Engineer: The target is a putative chromosome region maintenance protein from Ecdysozoa, possibly just one domain, and the binder is a 70-residue minibinder.

Target sequence: MADQATKLLDFSEKLDINLLDNIVTCMYSGSGEQQKLAQEILTHLKEHPEAWTRVDTILEYSNNLQTKYFALQILEQVIKTRWKVLPRNQCDDKRFFNKKYIVA

Starting binder: DSAIRRFIDELDDLLTALIDFLEDLDDEDDDGDYRRILRYVKRVVSVKKQFKKAGNGSNSFNFFFFFFFL

Structure prediction before any mutation:
Amino acid sequence: MADQATKLLDFSEKLDINLLDNIVTCMYSGSGEQQKLAQEILTHLKEHPEAWTRVDTILEYSNNLQTKYFALQILEQVIKTRWKVLPRNQCDDKRFFNKKYIVA
Amino acid sequence: DSAIRRFIDELDDLLTALIDFLEDLDDEDDDGDYRRILRYVKRVVSVKKQFKKAGNGSNSFNFFFFFFFL
Repeated sequence: MADQATKLLDFSEKLDINLLDNIVTCMYSGSGEQQKLAQEILTHLKEHPEAWTRVDTILEYSNNLQTKYFALQILEQVIKTRWKVLPRNQCDDKRFFNKKYIVA
Repeated sequence: DSAIRRFIDELDDLLTALIDFLEDLDDEDDDGDYRRILRYVKRVVSVKKQFKKAGNGSNSFNFFFFFFFL
């Protein structure tokens, strides 16, 4: 358990997508103890300041919908907190993206 | 049903945030950052479609647990 958390939280190493997918699966198909432990691991990962660096990899390589949703939650948190506070582009918050680039 | 709707609402909020961010970037930012965020928009739309398909299934209780994580 702690060994799995250590591996996922080690940002000097390549992300183990299979390990992440397994831990996410415990959130919805594991026992109560496994669910609580998985939740703690994923919470620590989500709160990690480098977690946003994993989002591209997760979205590209995970085959698990819940894992992709978790990655999108990390992205949302970073966008809502990091981009509003960061000096890059913050001087011109009124700039708007041309909607023609957003095609459904 | 209500868990799936809540997931869809969260994804719509994320999509809005991504679009707002893209609007900040489109005239003055690196092409790399712009393309990366646009890829995220496409990924959110894709995940939203997958949740709509799952909403026709029977797994809403398990999705509720994952939602509680937030």

What is the site like?

Analyst: It is mostly helical. The binder's first two helices cover a hydrophobic stretch including target L65, Y69, L72, L75 and I79, bordered by acidic D56 and E76. Its third helix reaches target M27 and F70. All structures here are models, and the effects on binding are computed from them, not measured.

Engineer: Each variant is built on the best design so far, the reference. How does F7M/D24R/D27P compare with the start?

Analyst: It ranks better and becomes the reference. In helix 1, methionine keeps the phenylalanine's contact with target Y69, and R24 now grazes target R88 and Y101. Binder P27 makes no lasting contact. The pose shifts, taking binder F66 off target M27 and F70, so the contacts don't explain the gain.

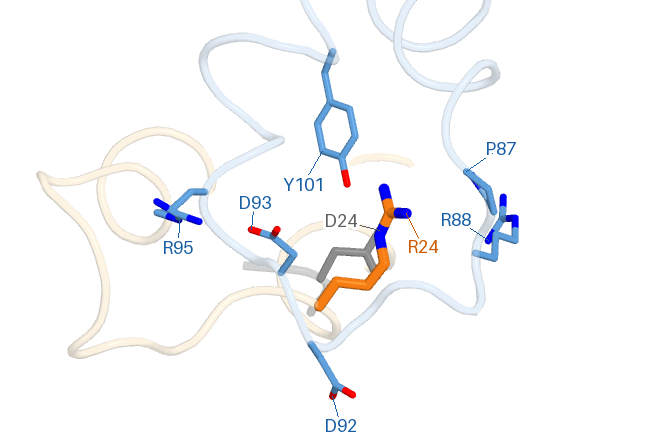
D24R near target R88, D92 and Y101, with the old side chain gray, the new one orange and target residues blue. Each close-up shows one of several predicted models, with close polar atoms joined by dashes; a bond that most other predictions lack is treated as absent in the text.

Engineer: What about L14N/D20Y/R24M/L70K?

Analyst: The calculation strongly disfavors it and finds no reliable pose. Binder L14 had rested against target L72 and E76, and binder L70 against target Q73. A polar asparagine in the hydrophobic face of helix 1 is a plausible cause, though no swap is isolated.

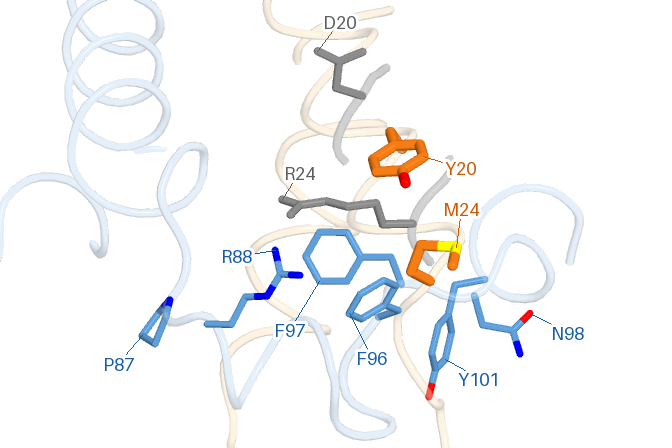
R24M and D20Y, with target R88, F96, F97 and Y101.

Engineer: And E10S/F51Y?

Analyst: It ranks about level, so the reference stays. Serine replaces a like-charge pairing with target E76 by a hydrogen bond, while tyrosine in helix 2 keeps the contacts with target L65 and Y69. Binder V47 loses target K68, perhaps offsetting any benefit.

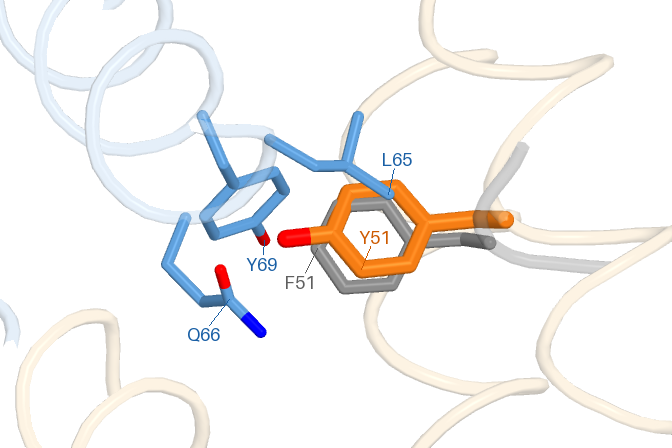
F51Y beside target L65, Q66 and Y69.

Engineer: How does R24K/F64L fare?

Analyst: The ranking is essentially unchanged, and neither swap is kept. Position 24 stays positive and peripheral, now brushing target A104, and position 64 has no lasting contact with either side chain.

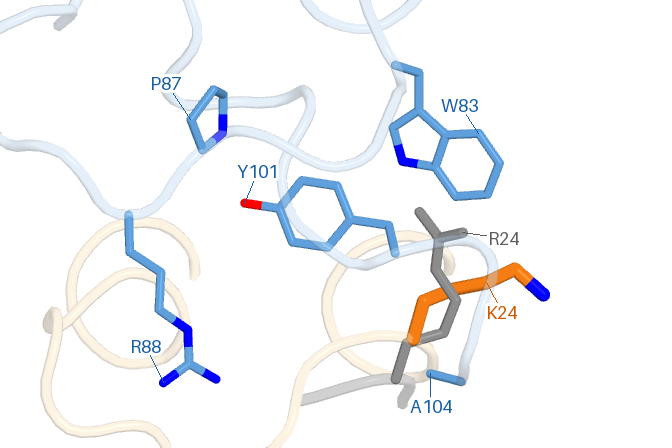
R24K, with target R88, Y101 and A104.

Engineer: What happens with M7P/R36K/Y40M/F61N?

Analyst: That variant ranks worse. Binder Y40, in helix 2, lies against target V55, D56, L59 and L75 and hydrogen-bonds to D56; methionine retains only L75. Proline still meets target Y69 but may strain helix 1. Either could be responsible, whereas positions 36 and 61 had little contact to lose.

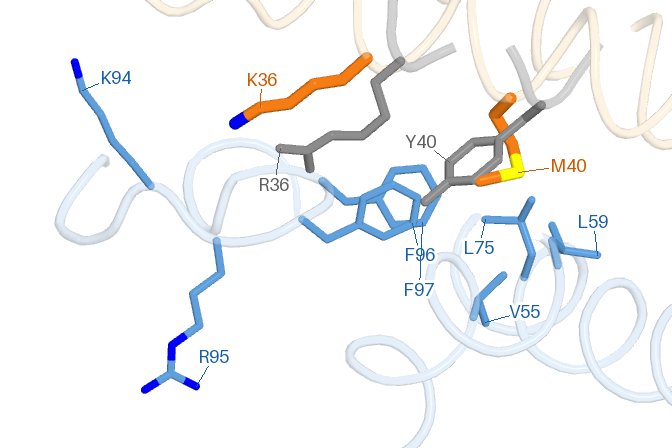
Y40M and R36K, with target V55, L59, L75 and F97.

Engineer: And F69Y alone?

Analyst: The calculation has no real preference, so the reference stands. In helix 3, the phenylalanine touched target M27, L42 and F70, while the tyrosine hydrogen-bonds to target Y69 and Q73. Binder F68 takes over target M27 and L42, which may compensate.

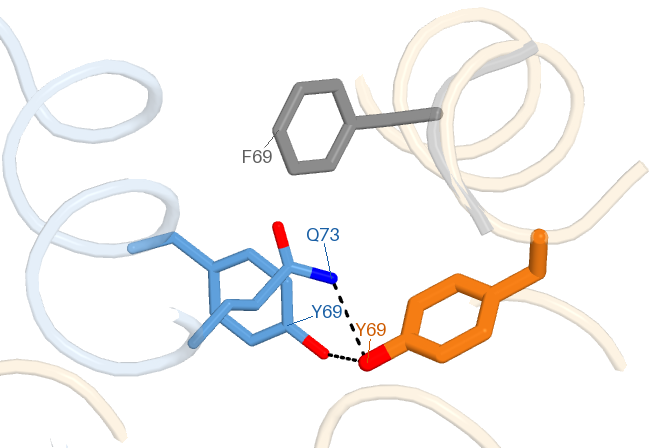
F69Y beside target Y69 and Q73, with the old binder laid onto the new pose.

Engineer: What about L14V/D20G/L25M?

Analyst: It ranks far worse. Valine keeps target E76 but no longer reaches L72. Positions 20 and 25 stay clear of the target, although glycine can destabilize a helix. Lost hydrophobic contact and a looser helix 1 may both contribute.

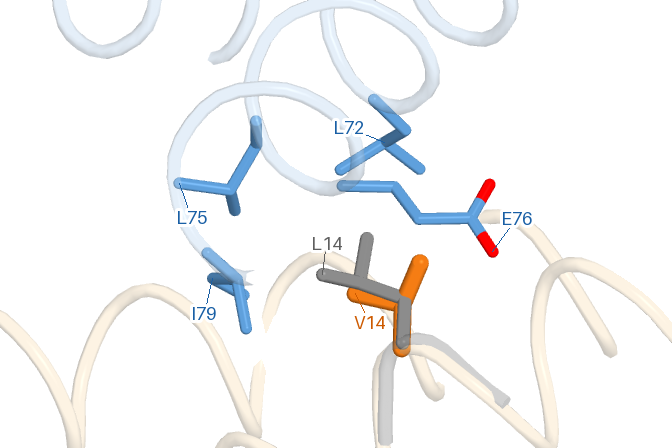
L14V facing target L72, L75, E76 and I79.

Engineer: How does F21W/D26W/V47Q do?

Analyst: It is heavily disfavored, with no dependable placement on the target. Binder F21 had sat against target I79, W83 and Y101, and binder V47 against target L65, K68 and L72. Extra bulk at 21 or polarity at 47 could disrupt those patches, but the swap at loop position 26 cannot be excluded.

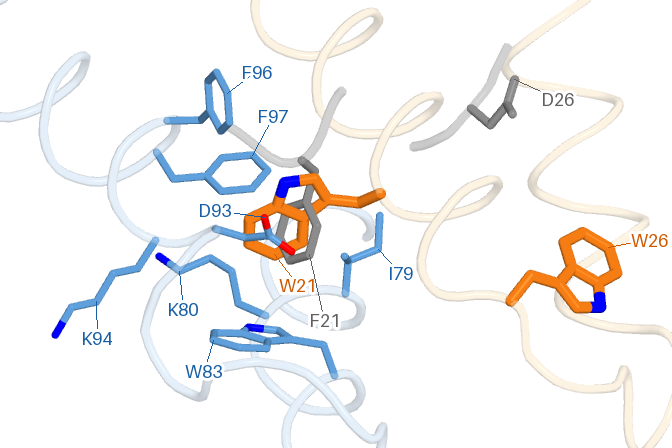
F21W and D26W, with target I79, W83, K94 and F96.

Engineer: And L11W/F68Y?

Analyst: This pair ranks far worse and also yields no trustworthy pose. Binder L11, in helix 1, lay against target Y69, whereas binder F68 has no stable contact in this reference. That suggests tryptophan is too large at 11, without proving it.

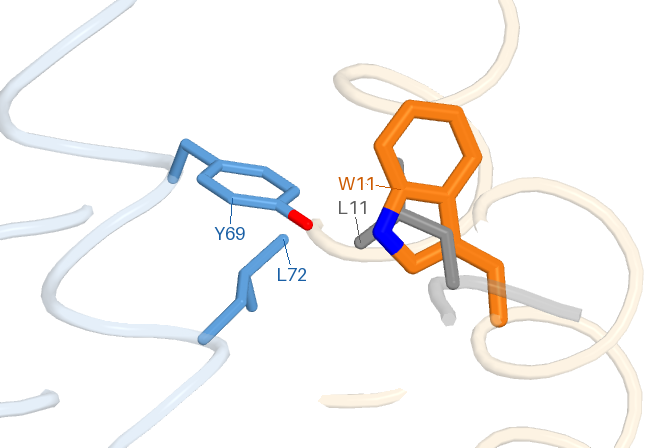
L11W beside target Y69 and L72.

Engineer: What of L11F/Y40R/V47T/F69L?

Analyst: The calculation strongly disfavors it and cannot settle on a pose. All of these positions touched the target, across all three helices. Arginine might pair with target D56, but probably replaces tyrosine poorly against V55, L59 and L75. The individual effects can't be separated.

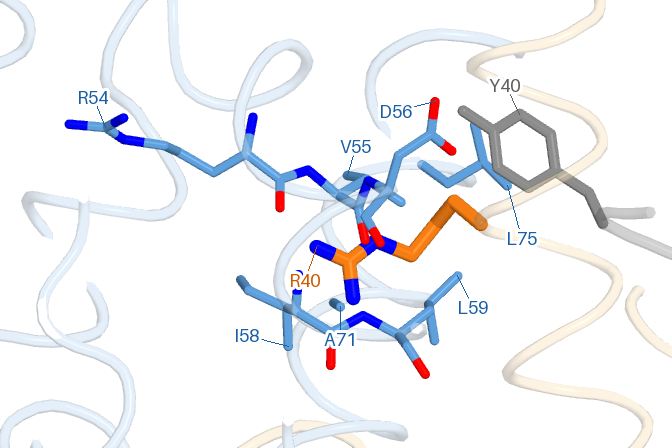
Y40R near target V55, D56, L59 and L75, with the variant laid onto the earlier design's pose.

Engineer: How about F21I/V44T/F51Y?

Analyst: It is favored, and all three swaps carry forward. Isoleucine keeps target I79 and W83 and trades Y101 for F96, so a branched hydrophobe seems to suit that patch. Threonine still meets target L72, and tyrosine target L65 and Y69. F51Y appeared earlier in a neutral variant, which hints that the other swaps matter more.

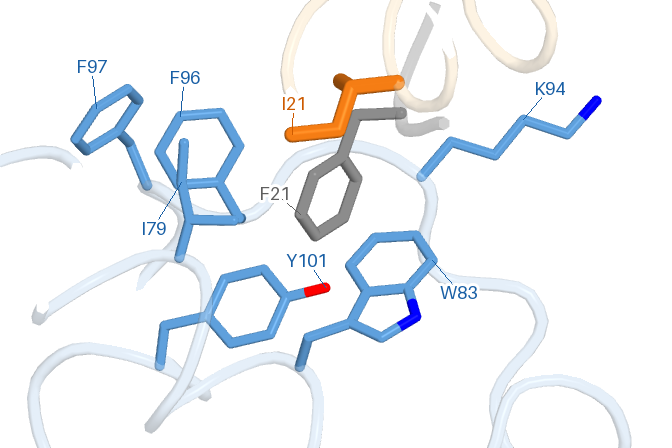
F21I among target I79, W83, F96 and Y101.

Engineer: And E10S/R43S/F61V/F64R?

Analyst: This ranks better and is the new reference. Binder S10 sheds the like-charge pairing with target E76 and hydrogen-bonds to target Q73. Binder S43 sheds another with target K68 while still touching target L59. Position 61 moves from target Q66 to Y28, and position 64 leaves target Y28 to hydrogen-bond to the G30 backbone. Reduced repulsion may help, though E10S brought no gain in its earlier pairing.

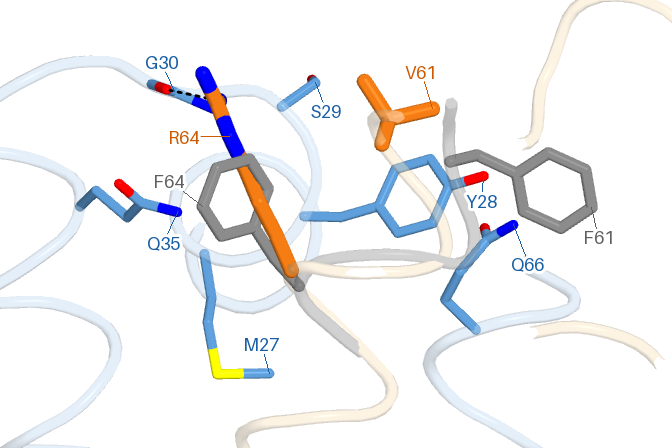
F64R and F61V, with target Y28, G30, Q35 and Q66.

Engineer: What does L14N/R64G/F68Y do?

Analyst: It ranks far worse. Asparagine hydrogen-bonds to the backbone of target L72 but gives up packing against L72 and L75. Glycine loses the bond to target G30. Binder F68, by now nestled among target M27, Q39, L42, T43 and F70, loses that whole patch as tyrosine. Any of these losses could matter.

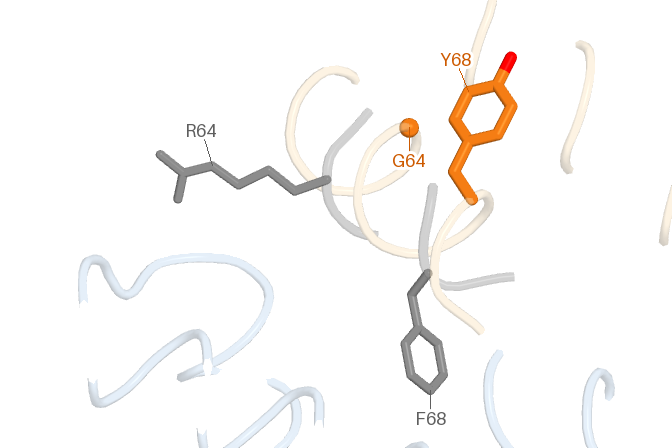
F68Y and R64G, with the old binder laid onto the new pose and no target residue close enough to draw.

Engineer: And A54I?

Analyst: It is neither favored nor disfavored, and isn't kept. The larger side chain in helix 2 just brushes target L65, while the shifted binder loses contacts with target Y28 and G30.

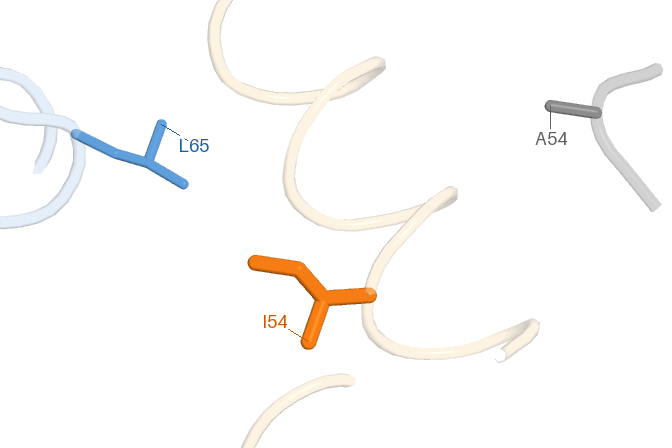
A54I near target L65, with the old binder laid onto the new pose.

Engineer: How does R36H/Y40M compare?

Analyst: It is strongly disfavored. In this reference, binder R36 forms a salt bridge with target D56, and binder Y40 hydrogen-bonds to the same aspartate. Both bonds vanish, and methionine also loses target V55 and L59. Losing both polar partners may be why this fares worse than the earlier variant containing Y40M.

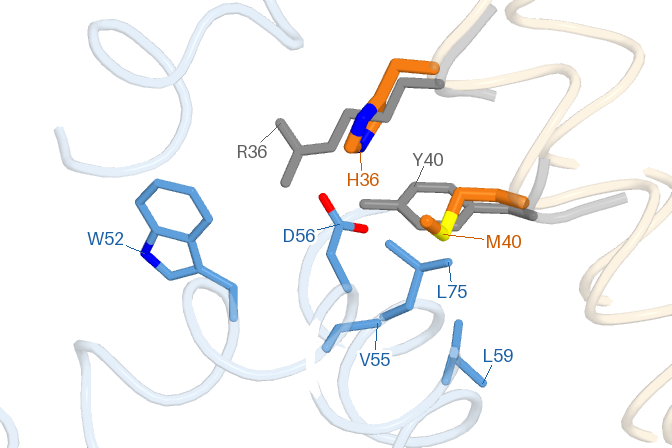
Y40M and R36H, with target V55, D56, L59 and L75.

Engineer: What about G32E/N62P?

Analyst: The calculation favors it, making it the reference. Loop proline 62 rests against target Y28, which binder V61 releases; the asparagine had no lasting contact. Proline often stacks well on aromatic rings and may stiffen the loop. Binder E32 stays off the target but could steady helix 2, so neither swap gets sole credit.

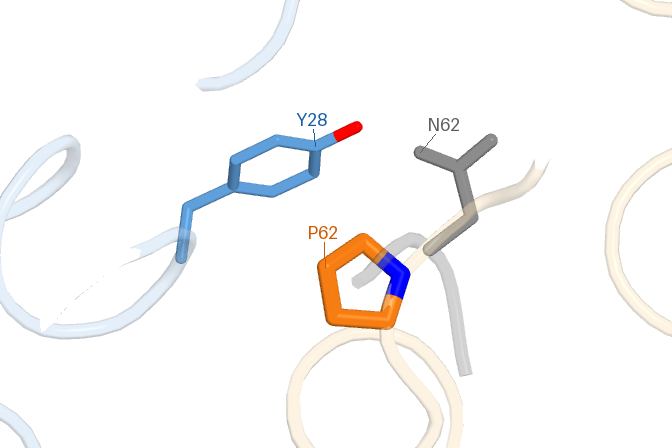
N62P beside target Y28.

Engineer: And L25A/F69E?

Analyst: That ranks worse. Binder F69 lay against target Y69, F70 and Q73, whereas glutamate only skims Q73, and binder S10 loses its hydrogen bond there. Position 25 is out of contact either way. A charge probably suits this aromatic patch poorly.

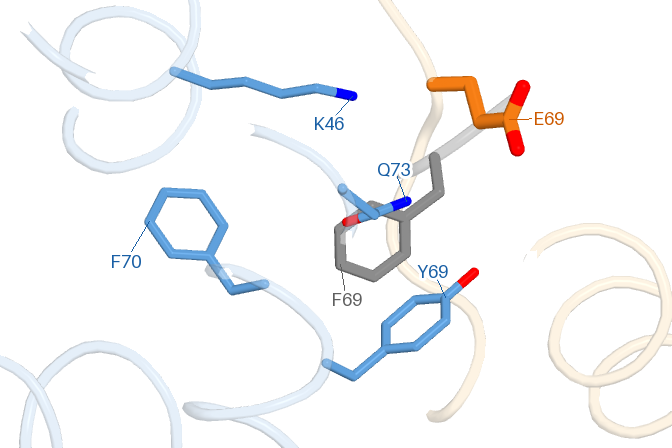
F69E, with target K46, Y69, F70 and Q73.

Engineer: How does S58G fare?

Analyst: It ranks better and is kept. Neither residue at this loop position holds a target contact, although elsewhere binder I21 regains target F96. Glycine may let the loop turn more easily, but the local contacts offer no explanation.

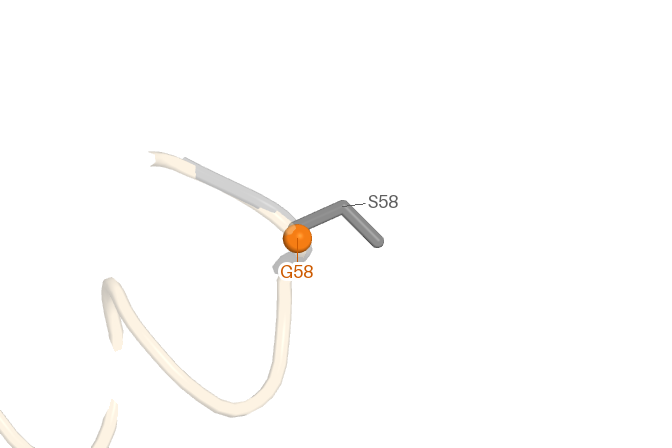
S58G, with no target residue close enough to draw.

Engineer: Which design is best overall?

Analyst: That S58G variant, which ranks far better than the start and has a confidently predicted interface. It carries F7M/E10S/F21I/D24R/D27P/G32E/R43S/V44T/F51Y/S58G/F61V/N62P/F64R.

Final binder: DSAIRRMIDSLDDLLTALIDILERLDPEDDDEDYRRILRYVKSTVSVKKQYKKAGNGGNSVPFRFFFFFL

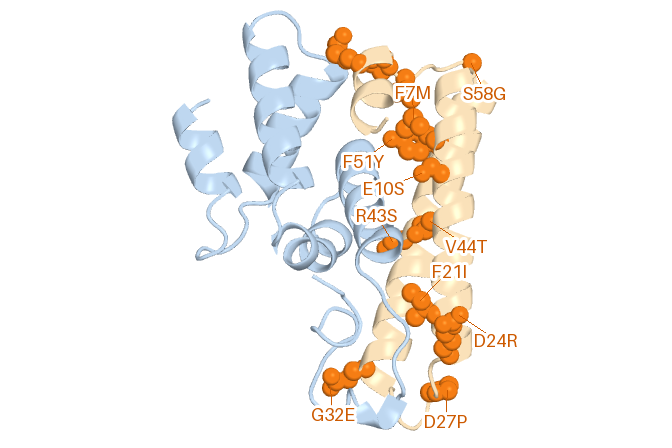
The final complex, with the target pale blue, the binder pale orange and side chains that differ from the start as orange spheres.

Engineer: So what does this target want from a binder?

Analyst: The predictions favor medium-sized hydrophobes along helix 1: L11 against target Y69 and L72, L14 against target L72 and L75, and I21 against target I79, W83 and F96. On helix 2, they favor Y40 covering target V55, L59 and L75 while it and binder R36 bond to target D56. They also favor a compact V47 and an aromatic ring at 51 beside target L65 and Y69.

Further along, the preferred design sets P62 on target Y28 and has R64 hydrogen-bonding to the nearby target backbone. Binder F68 covers the patch around target M27 and L42, with binder F69 against target Y69 and F70. Serines at 10 and 43 avoid like charges near target E76 and K68.

The calculations suggest avoiding polar or shorter residues at 14, polar ones at 47, larger rings at 11 and 21, tyrosine at 68, an acid at 69, and the loss of tyrosine at 40. Most of these swaps came in combination, so the preferences at each position remain inferences.